# A nanobody against a *Streptococcus gallolyticus* glyoxalase-family protein

A helical glutamate, touched by all three binding loops of the starting nanobody, marks this site on the glyoxalase/bleomycin resistance protein/dioxygenase of *Streptococcus gallolyticus*. All structures and outcomes here are computed predictions, untested by experiment.

Target sequence: MKSISQIMLYVEDTEKCATFWVEKIGFTLKQTMLGPAETTAFVLVPQADSETAIVLLNKRAVAEYSPEVNLETPSLMFSCDDVKQTRENLTRLGVVVGDIVQIGNVLTCNFCDPEGHYFAFSESK

Starting nanobody: QVQLQESGGGLVQAGGSLRLSCAASGSIRVRRLSGWYRQAPGKQRELLASINVLGKTKYADSVKDRFTISRDNAKNTVYLQINSLKPEDTAVYYCNSLIRDEDVIDGDYWGQGTQVTVSS

Predicted structure:
Amino acid sequence: MKSISQIMLYVEDTEKCATFWVEKIGFTLKQTMLGPAETTAFVLVPQADSETAIVLLNKRAVAEYSPEVNLETPSLMFSCDDVKQTRENLTRLGVVVGDIVQIGNVLTCNFCDPEGHYFAFSESK
Amino acid sequence: QVQLQESGGGLVQAGGSLRLSCAASGSIRVRRLSGWYRQAPGKQRELLASINVLGKTKYADSVKDRFTISRDNAKNTVYLQINSLKPEDTAVYYCNSLIRDEDVIDGDYWGQGTQVTVSS
Repeated sequence: MKSISQIMLYVEDTEKCATFWVEKIGFTLKQTMLGPAETTAFVLVPQADSETAIVLLNKRAVAEYSPEVNLETPSLMFSCDDVKQTRENLTRLGVVVGDIVQIGNVLTCNFCDPEGHYFAFSESK
Repeated sequence: QVQLQESGGGLVQAGGSLRLSCAASGSIRVRRLSGWYRQAPGKQRELLASINVLGKTKYADSVKDRFTISRDNAKNTVYLQINSLKPEDTAVYYCNSLIRDEDVIDGDYWGQGTQVTVSS
């Protein structure tokens, strides 16, 4: 094993969620792939040259074809340069965000996708 | 400041092909929607094709079998492949994009245009 190449997120509406990650969170669509039951999977990266991607897969199709897969949303922490500024930008774009919380020396904040899944971001000093 | 620059136009014989490019530069966070338009002398500008952030395309009926819009996110460039060209395709071709800059401000941007001339 060398690195994490892909993190799967299982969602009800892959187009709506992919649009959210690109337009609101600032990810880039790297490519599309064929998912189960001829559904489209979206491969999203935070930077064009990132080695780790998020892959949005249709939840119902995966449940049908691979019933052993855990479909729950993992806890993900993203890095940013400025938590306060990032929270302001997301708020202006209509993203549901939580309050800034200090954990040790690090500021963190949560945000919500269109389907009620929560993720966090923190400063990567 | 965001800027769009078209290229790839020129003189071509009927039946030929060209690939038009629309490069974007400046403080760009996301290129949300892009389109290619053309305007012949004395005519209104017409929308030929559009492409969204997921790569979904739409085409005018007049060109749907001859033209292909695509994008390269790594190069921040949108393309129009124009095939089986006819003299009536002679026009100035413009790209347009709805772009969100790094200050999270949306703007509607146009390039300067590139001339396509198709000889019979």

Numbering runs sequentially along each chain and follows no antibody scheme. Target residues are labelled as such, and all others belong to the binder.

The glutamate is target Glu23. At the start, Arg32 in CDR1 forms a salt bridge with it, Val53 in CDR2 rests against it, and Arg100 in CDR3 hydrogen-bonds to its backbone. CDR2 also reaches target Glu15, Ala18 and Phe42, while CDR3 meets target Asn89, Arg92 and Leu93. Each trial alters the parent sequence, meaning the best design so far.

## CDR2 and CDR3 against the helices

Trial 1. What do p.Val53Lys and p.Val104Tyr together do to complex formation?

Prediction: Complex formation is strongly disfavoured, and the parent sequence stays. Val53 lies against target Val22 and Glu23, and Val104 against target Asn89 and Leu93. The variant has no reliable pose. The larger side chains may crowd these helical surfaces, but neither can be blamed individually.

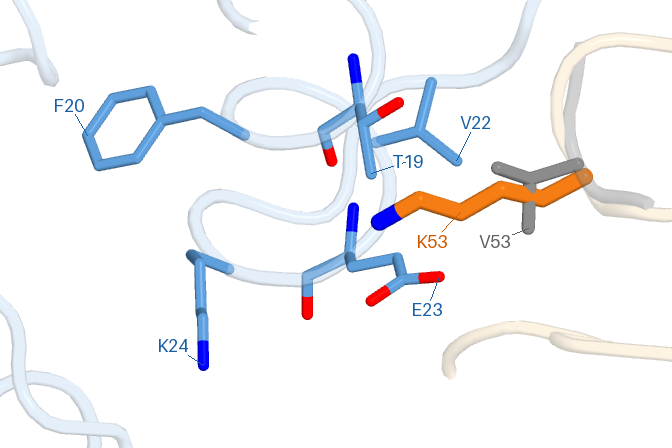
The p.Val53Lys mutation is laid onto the parent's pose, with the old side chain gray, the new one orange, and target residues including Val22 and Glu23 blue. Only one of the repeated predictions is pictured each time, with dashes for its possible hydrogen bonds; the discussion ignores those that don't recur across predictions.

Trial 2. Do p.Leu54Ile and p.Val104Leu make a better or a worse binder?

Prediction: A better binder is expected, and both mutations are carried forward. Ile54 keeps leucine's contacts with target Glu15, Ala18 and Phe42 and adds target Thr19. Leu104 reaches target Arg92 as well as Asn89 and Leu93. Val53 also gains contact with target Thr19, and Lys56 settles against target Glu15. A closer nonpolar fit is plausible, though either mutation could be responsible.

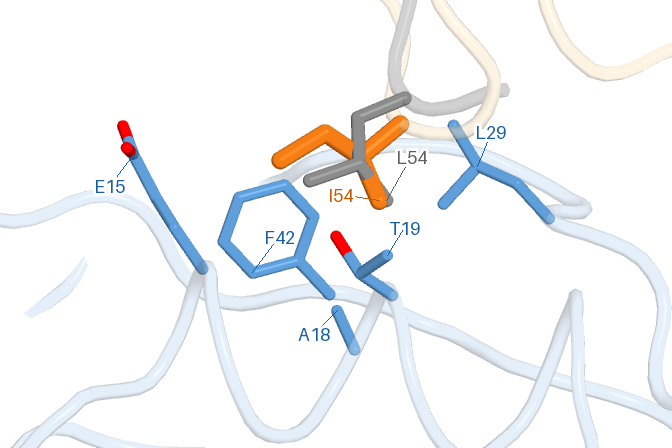
The p.Leu54Ile mutation is shown among target Glu15, Ala18, Thr19 and Phe42.

Trial 3. Is the variant with p.Ile54Arg and p.Leu104Pro a stronger or weaker binder than the parent sequence?

Prediction: Much weaker, as modelled, so it is set aside. Both nonpolar side chains just introduced are replaced, and the binder cannot be placed with confidence. Arginine may be too long and polar for the patch at target Ala18 and Phe42, and proline may distort CDR3.

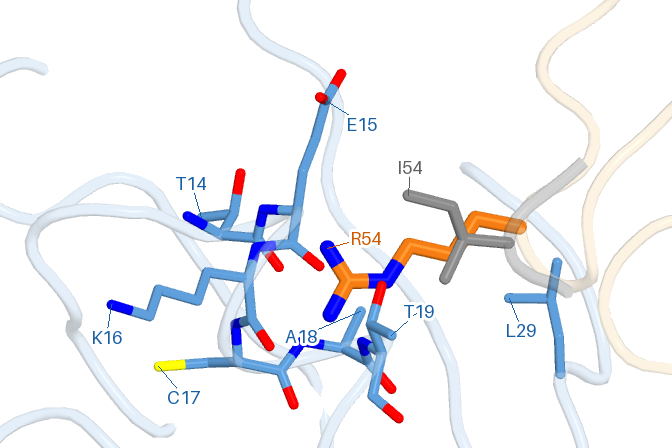
The p.Ile54Arg mutation is laid onto the parent's pose near target Glu15, Ala18 and Thr19.

Trial 4. Would p.Val53Ser hurt how the binder sticks to the target?

Prediction: No, it is predicted to help, and Ser53 joins the parent sequence. Valine touches target Thr19, Val22 and Glu23, whereas serine contacts only the glutamate and hydrogen-bonds to it. A small hydroxyl group probably suits that carboxylate better than a hydrocarbon does. A close approach between the positive charges of Arg100 and target Lys24 also disappears.

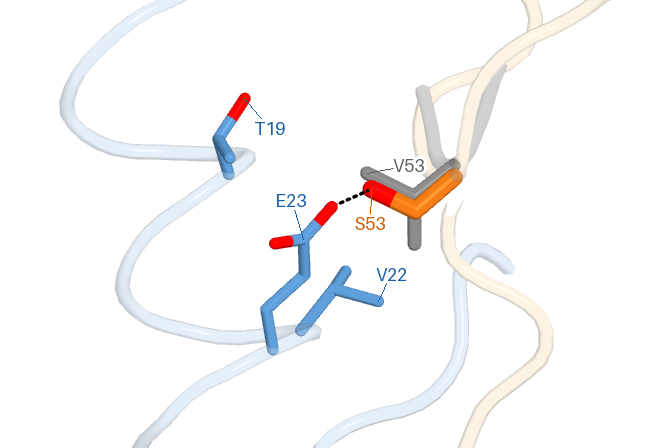
The p.Val53Ser mutation is shown beside target Thr19, Val22 and Glu23.

Trial 5. How do p.Ile54Val and p.Leu104Ile affect complex formation?

Prediction: It is strongly disfavoured, and neither mutation is kept. Val54 holds target Ala18 and Phe42 and gains target Val22, but loses target Glu15 and Thr19. Ile104 no longer reaches target Arg92. Reduced reach may matter, although these modest shifts do not fully explain so large a drop.

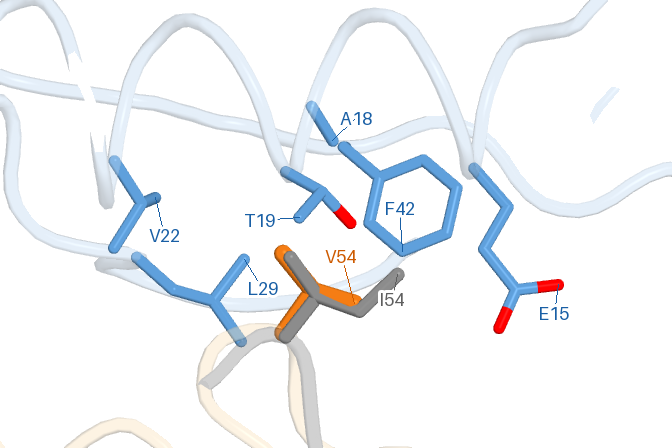
The p.Ile54Val mutation is shown with target Ala18, Val22 and Phe42.

Trial 6. Is the binder better or worse with p.Ser53Glu and p.Ile54Val?

Prediction: A far worse binder is expected, so the parent sequence stands. No dependable pose emerges. Glu53 would put a negative charge where serine donates a hydrogen bond to target Glu23, making repulsion plausible. Val54, shared with trial 5, may also contribute.

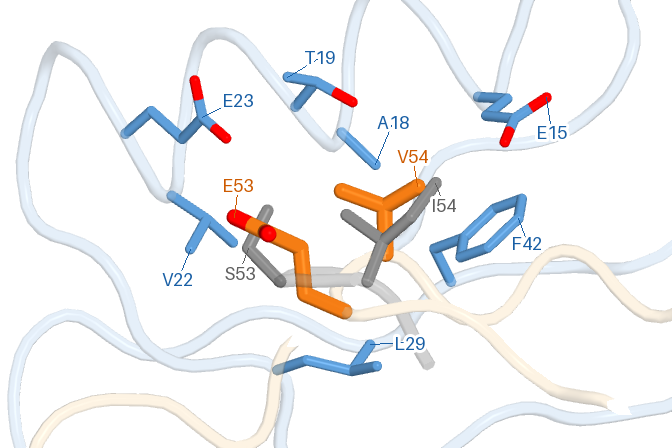
The p.Ser53Glu and p.Ile54Val mutations are shown with target Ala18, Glu23 and Phe42.

## Around the target's glutamates

Trial 7. Does the variant with p.Arg32Met and p.Leu104Ile bind more strongly or more weakly than the parent sequence?

Prediction: Neither; it is computed to be about on par, and the parent sequence is retained. Met32 gives up the salt bridge but still lies against target Glu23, while Ile104 again loses target Arg92. Unless the mutations offset each other, both lost contacts are dispensable. That points toward Val54 as the likelier problem in trial 5.

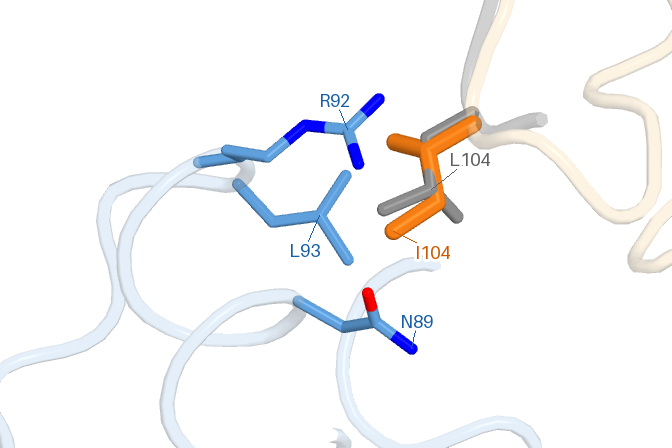
The p.Leu104Ile mutation is shown against target Asn89, Arg92 and Leu93.

Trial 8. Would p.Ile54Leu with p.Arg100Gln hurt binding?

Prediction: Yes, the pair is predicted to hurt badly and is dropped. Leu54 loses target Thr19. Arg100 bonds to the backbone of target Glu23 and leans on target Leu93, but the shorter glutamine only grazes them. New hydrogen bonds from Arg29 to the backbone of target Glu23 and Lys24 do not compensate. Losing arginine's span between two helices probably matters, though it is not tested alone.

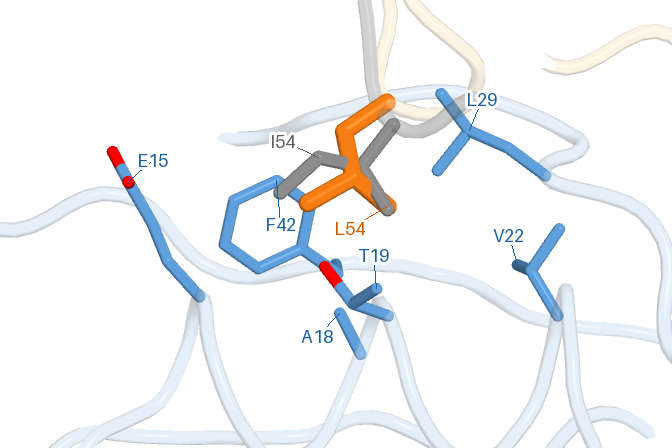
The p.Ile54Leu mutation is shown among target Glu15, Ala18, Thr19 and Phe42.

Trial 9. What happens to complex formation with p.Ser53Ile and p.Asp103Gln?

Prediction: It is strongly disfavoured, leaving the parent sequence unchanged. Ile53 restores valine's contacts but cannot make serine's hydrogen bond, and Arg32 stops packing against target Glu23. In CDR3, the backbone hydrogen bond from Asp103 to target Arg92 gives way to a faint contact. Either loss of polar bonding could contribute.

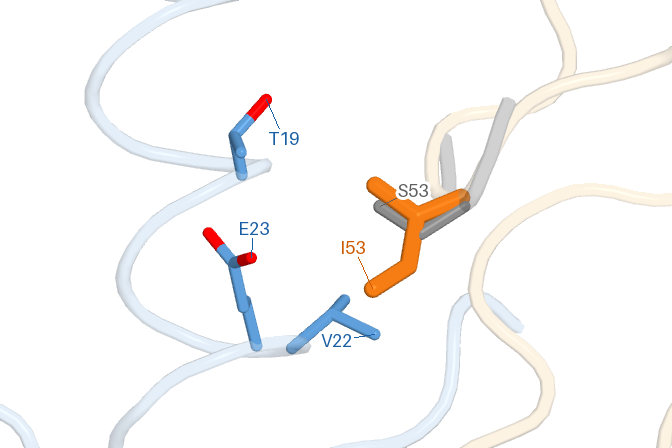
The p.Ser53Ile mutation is shown beside target Thr19, Val22 and Glu23.

Trial 10. Would you expect a better or a worse binder from p.Arg32His and p.Lys56Asn?

Prediction: A far worse binder, as modelled, and neither mutation is kept. His32 still touches target Glu23, but a hydrogen bond replaces the salt bridge. Asn56 makes the same exchange at target Glu15, and Ile54 loses target Thr19. Removing two positive charges from beside an acidic helix may be costly, or the histidine ring may fit poorly.

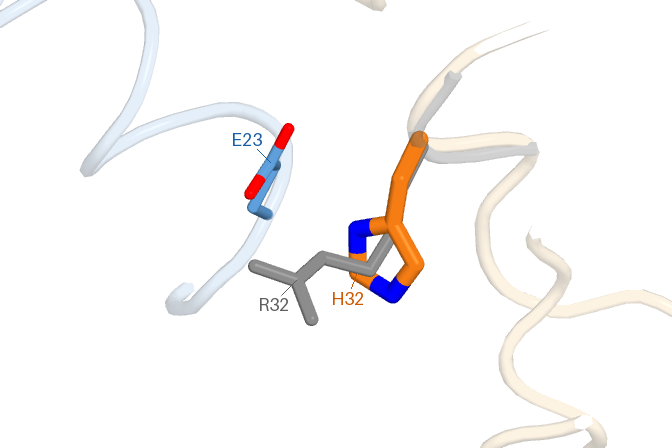
The p.Arg32His mutation is shown next to target Glu23.

Trial 11. Is the variant with p.Arg32Lys and p.Leu104Tyr stronger or weaker than the parent sequence?

Prediction: Weaker binding is expected, so it is set aside. Lys32 touches target Glu23 without forming a salt bridge. Tyr104 keeps target Asn89 and Leu93, hydrogen-bonding to the former, but loses target Arg92. Trial 7 tolerates similar losses, so the contacts alone do not explain this result. Tyrosine's bulk is one possible cause.

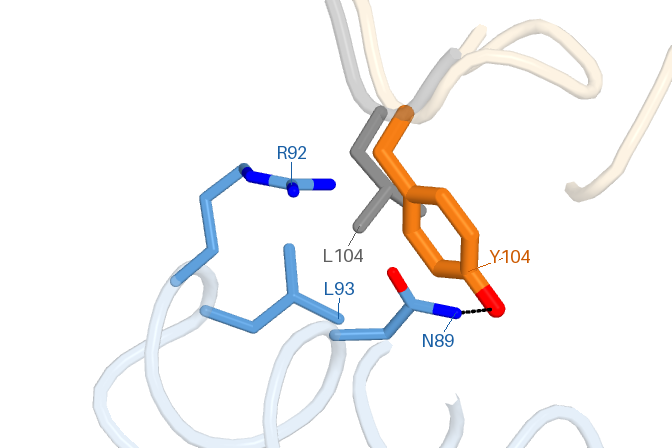
The p.Leu104Tyr mutation is shown against target Asn89, Arg92 and Leu93.

Trial 12. Would p.Lys56Ile hurt the binder's hold on the target?

Prediction: No, it is predicted to have no real effect, and the parent sequence keeps Lys56. Isoleucine rests against target Glu15 with no salt bridge, while Ile54 trades target Thr19 for target Val22. Packing appears able to stand in for the charge pair here.

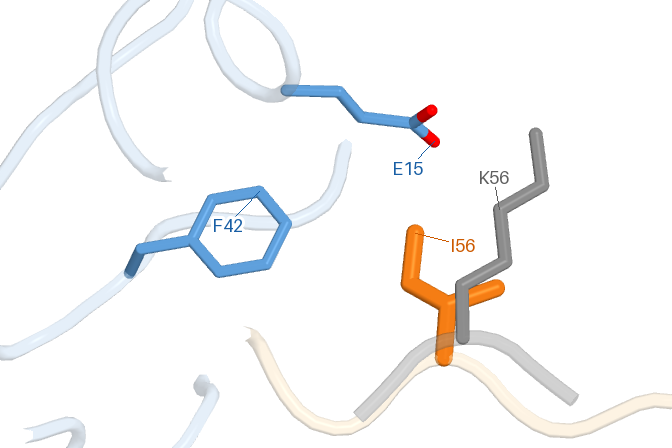
The p.Lys56Ile mutation is shown with target Glu15 and Phe42.

## The target's loop and neighbouring strand

Trial 13. What effect do p.Arg29Phe and p.Gly55Glu have on complex formation?

Prediction: Complex formation is favoured, and both mutations enter the parent sequence. In CDR1, Arg29 only brushes target Lys24, whereas Phe29 lies on the loop residue Gly26 of the target. In CDR2, Glu55 packs against target Leu29, a strand residue that glycine scarcely reaches. Ile54 loses target Thr19. A flat ring may suit the exposed backbone of a glycine, and glutamate's methylene groups may suit a leucine, but the credit cannot be divided.

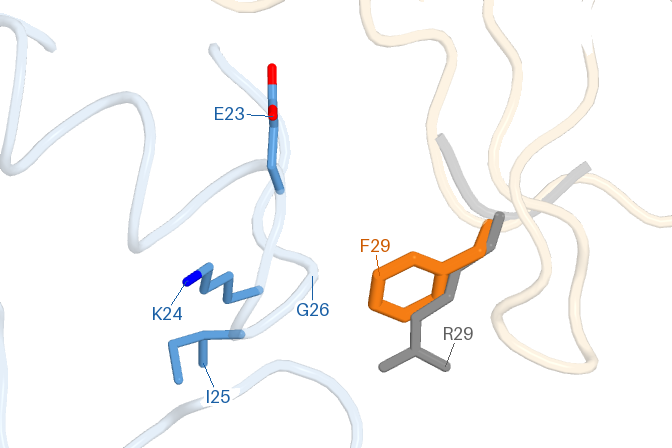
The p.Arg29Phe mutation is shown beside target Glu23, Lys24, Ile25 and Gly26.

Trial 14. Do p.Ile54Asn and p.Glu55Tyr turn this into a better or a worse binder?

Prediction: A far worse binder is expected, and both are discarded. The variant finds no convincing pose. Polar asparagine probably suits target Ala18 and Phe42 less well than isoleucine does, and tyrosine may crowd target Leu29.

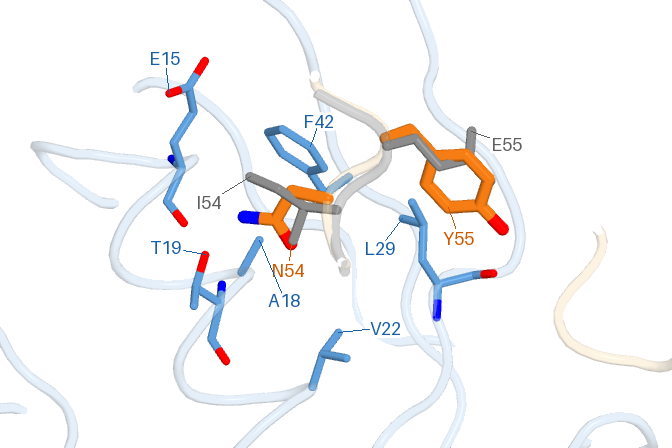
The p.Ile54Asn and p.Glu55Tyr mutations are laid onto the parent's pose near target Ala18, Leu29 and Phe42.

Trial 15. With p.Phe29Tyr and p.Val30Ile, is binding stronger or weaker than in the parent sequence?

Prediction: Weaker, as computed, so the parent sequence stays. Tyr29 only skims target Glu23 through Gly26, while Ile30 adds target Val22 to valine's contact with target Glu23. Framework Asn73 loses its packing against target Thr28 and its hydrogen bond to the backbone of target Leu29. Asp103 also loses its bond to target Arg92. Extra bulk in CDR1 may shift the whole binder.

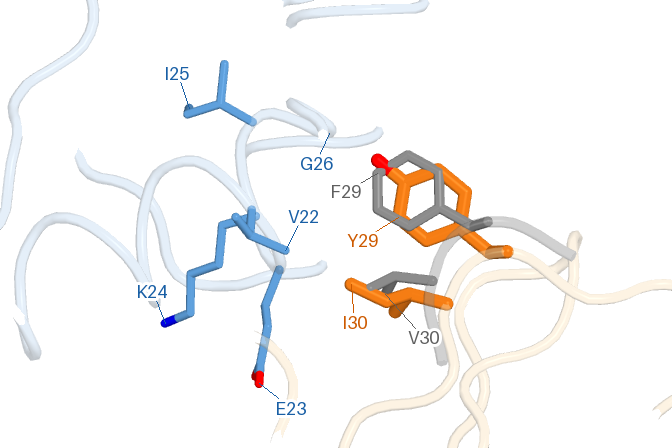
The p.Phe29Tyr and p.Val30Ile mutations are shown along target Val22 through Gly26.

## CDR3 and CDR1 on the helical surface

Trial 16. Would p.Leu104Ser hurt how the binder sticks?

Prediction: Yes, it is predicted to hurt, and Leu104 remains. Serine keeps target Leu93 but loses target Asn89 and Arg92. The hydrogen bonds from Asn73 to target Leu29 and from Asp103 to target Arg92 also vanish. Leucine's larger nonpolar surface probably steadies CDR3 on this helix.

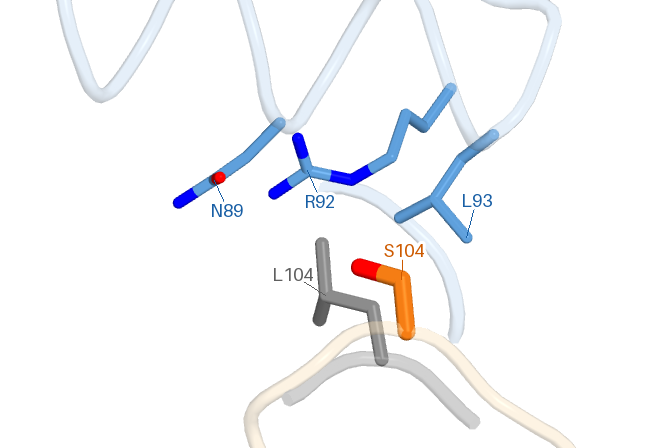
The p.Leu104Ser mutation is shown against target Asn89, Arg92 and Leu93.

Trial 17. How does p.Arg32Gly affect complex formation?

Prediction: It is strongly disfavoured, and Arg32 remains. Arginine's packing and salt bridge with target Glu23 are gone, and glycine makes no lasting target contact. Phe29 leaves target Gly26, Val30 leaves target Glu23, and Asp103 loses its bond to target Arg92. Arg100 moves near the like charge of target Lys24. Since methionine is tolerated in trial 7, the cause is probably lost packing or a more flexible loop, more than lost charge.

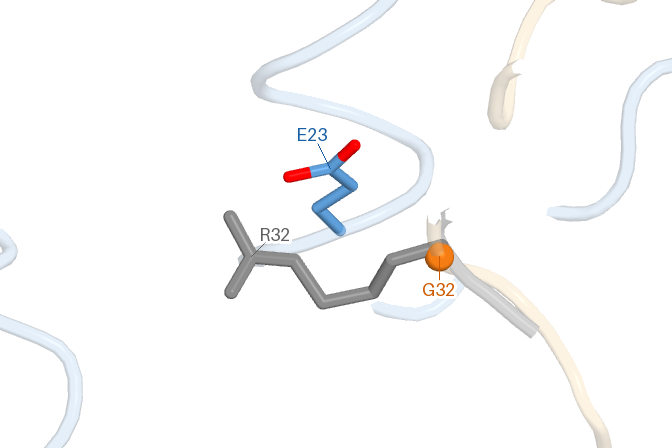
The p.Arg32Gly mutation is shown next to target Glu23.

## The whole interface

The best design comes from trial 13 and carries p.Arg29Phe, p.Val53Ser, p.Leu54Ile, p.Gly55Glu and p.Val104Leu. It is predicted to bind far better than the starting nanobody, with a confidently modelled interface.

Final sequence: QVQLQESGGGLVQAGGSLRLSCAASGSIFVRRLSGWYRQAPGKQRELLASINSIEKTKYADSVKDRFTISRDNAKNTVYLQINSLKPEDTAVYYCNSLIRDEDLIDGDYWGQGTQVTVSS

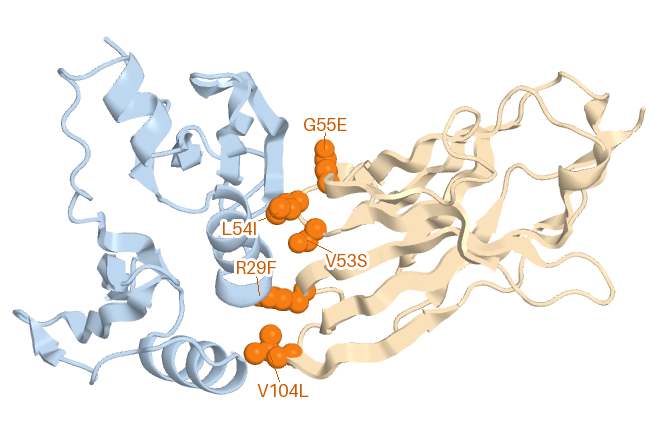
The final complex is shown with the target pale blue, the binder pale orange, and side chains that differ from the start as orange spheres.

The predictions favour a binder that surrounds target Glu23, with a small hydrogen-bond donor at position 53, a long side chain at 32, and probably arginine at 100. On either side they favour aliphatic packing, with isoleucine at 54 against target Ala18 and Phe42 and leucine at 104 against target Asn89, Arg92 and Leu93. Phe29 and Glu55, favoured as a pair, extend the interface over the target's loop and strand, while Asn73 and Asp103 supply hydrogen bonds involving backbone atoms.

The salt bridges at 32 and 56 each appear replaceable by nonpolar packing. The clearest things to avoid are glycine at 32 and serine at 104. Less certainly, because these mutations come in pairs, the predictions also disfavour large or charged residues at 53, shorter or polar ones at 54, proline or tyrosine at 104, and added bulk at Phe29 and Val30.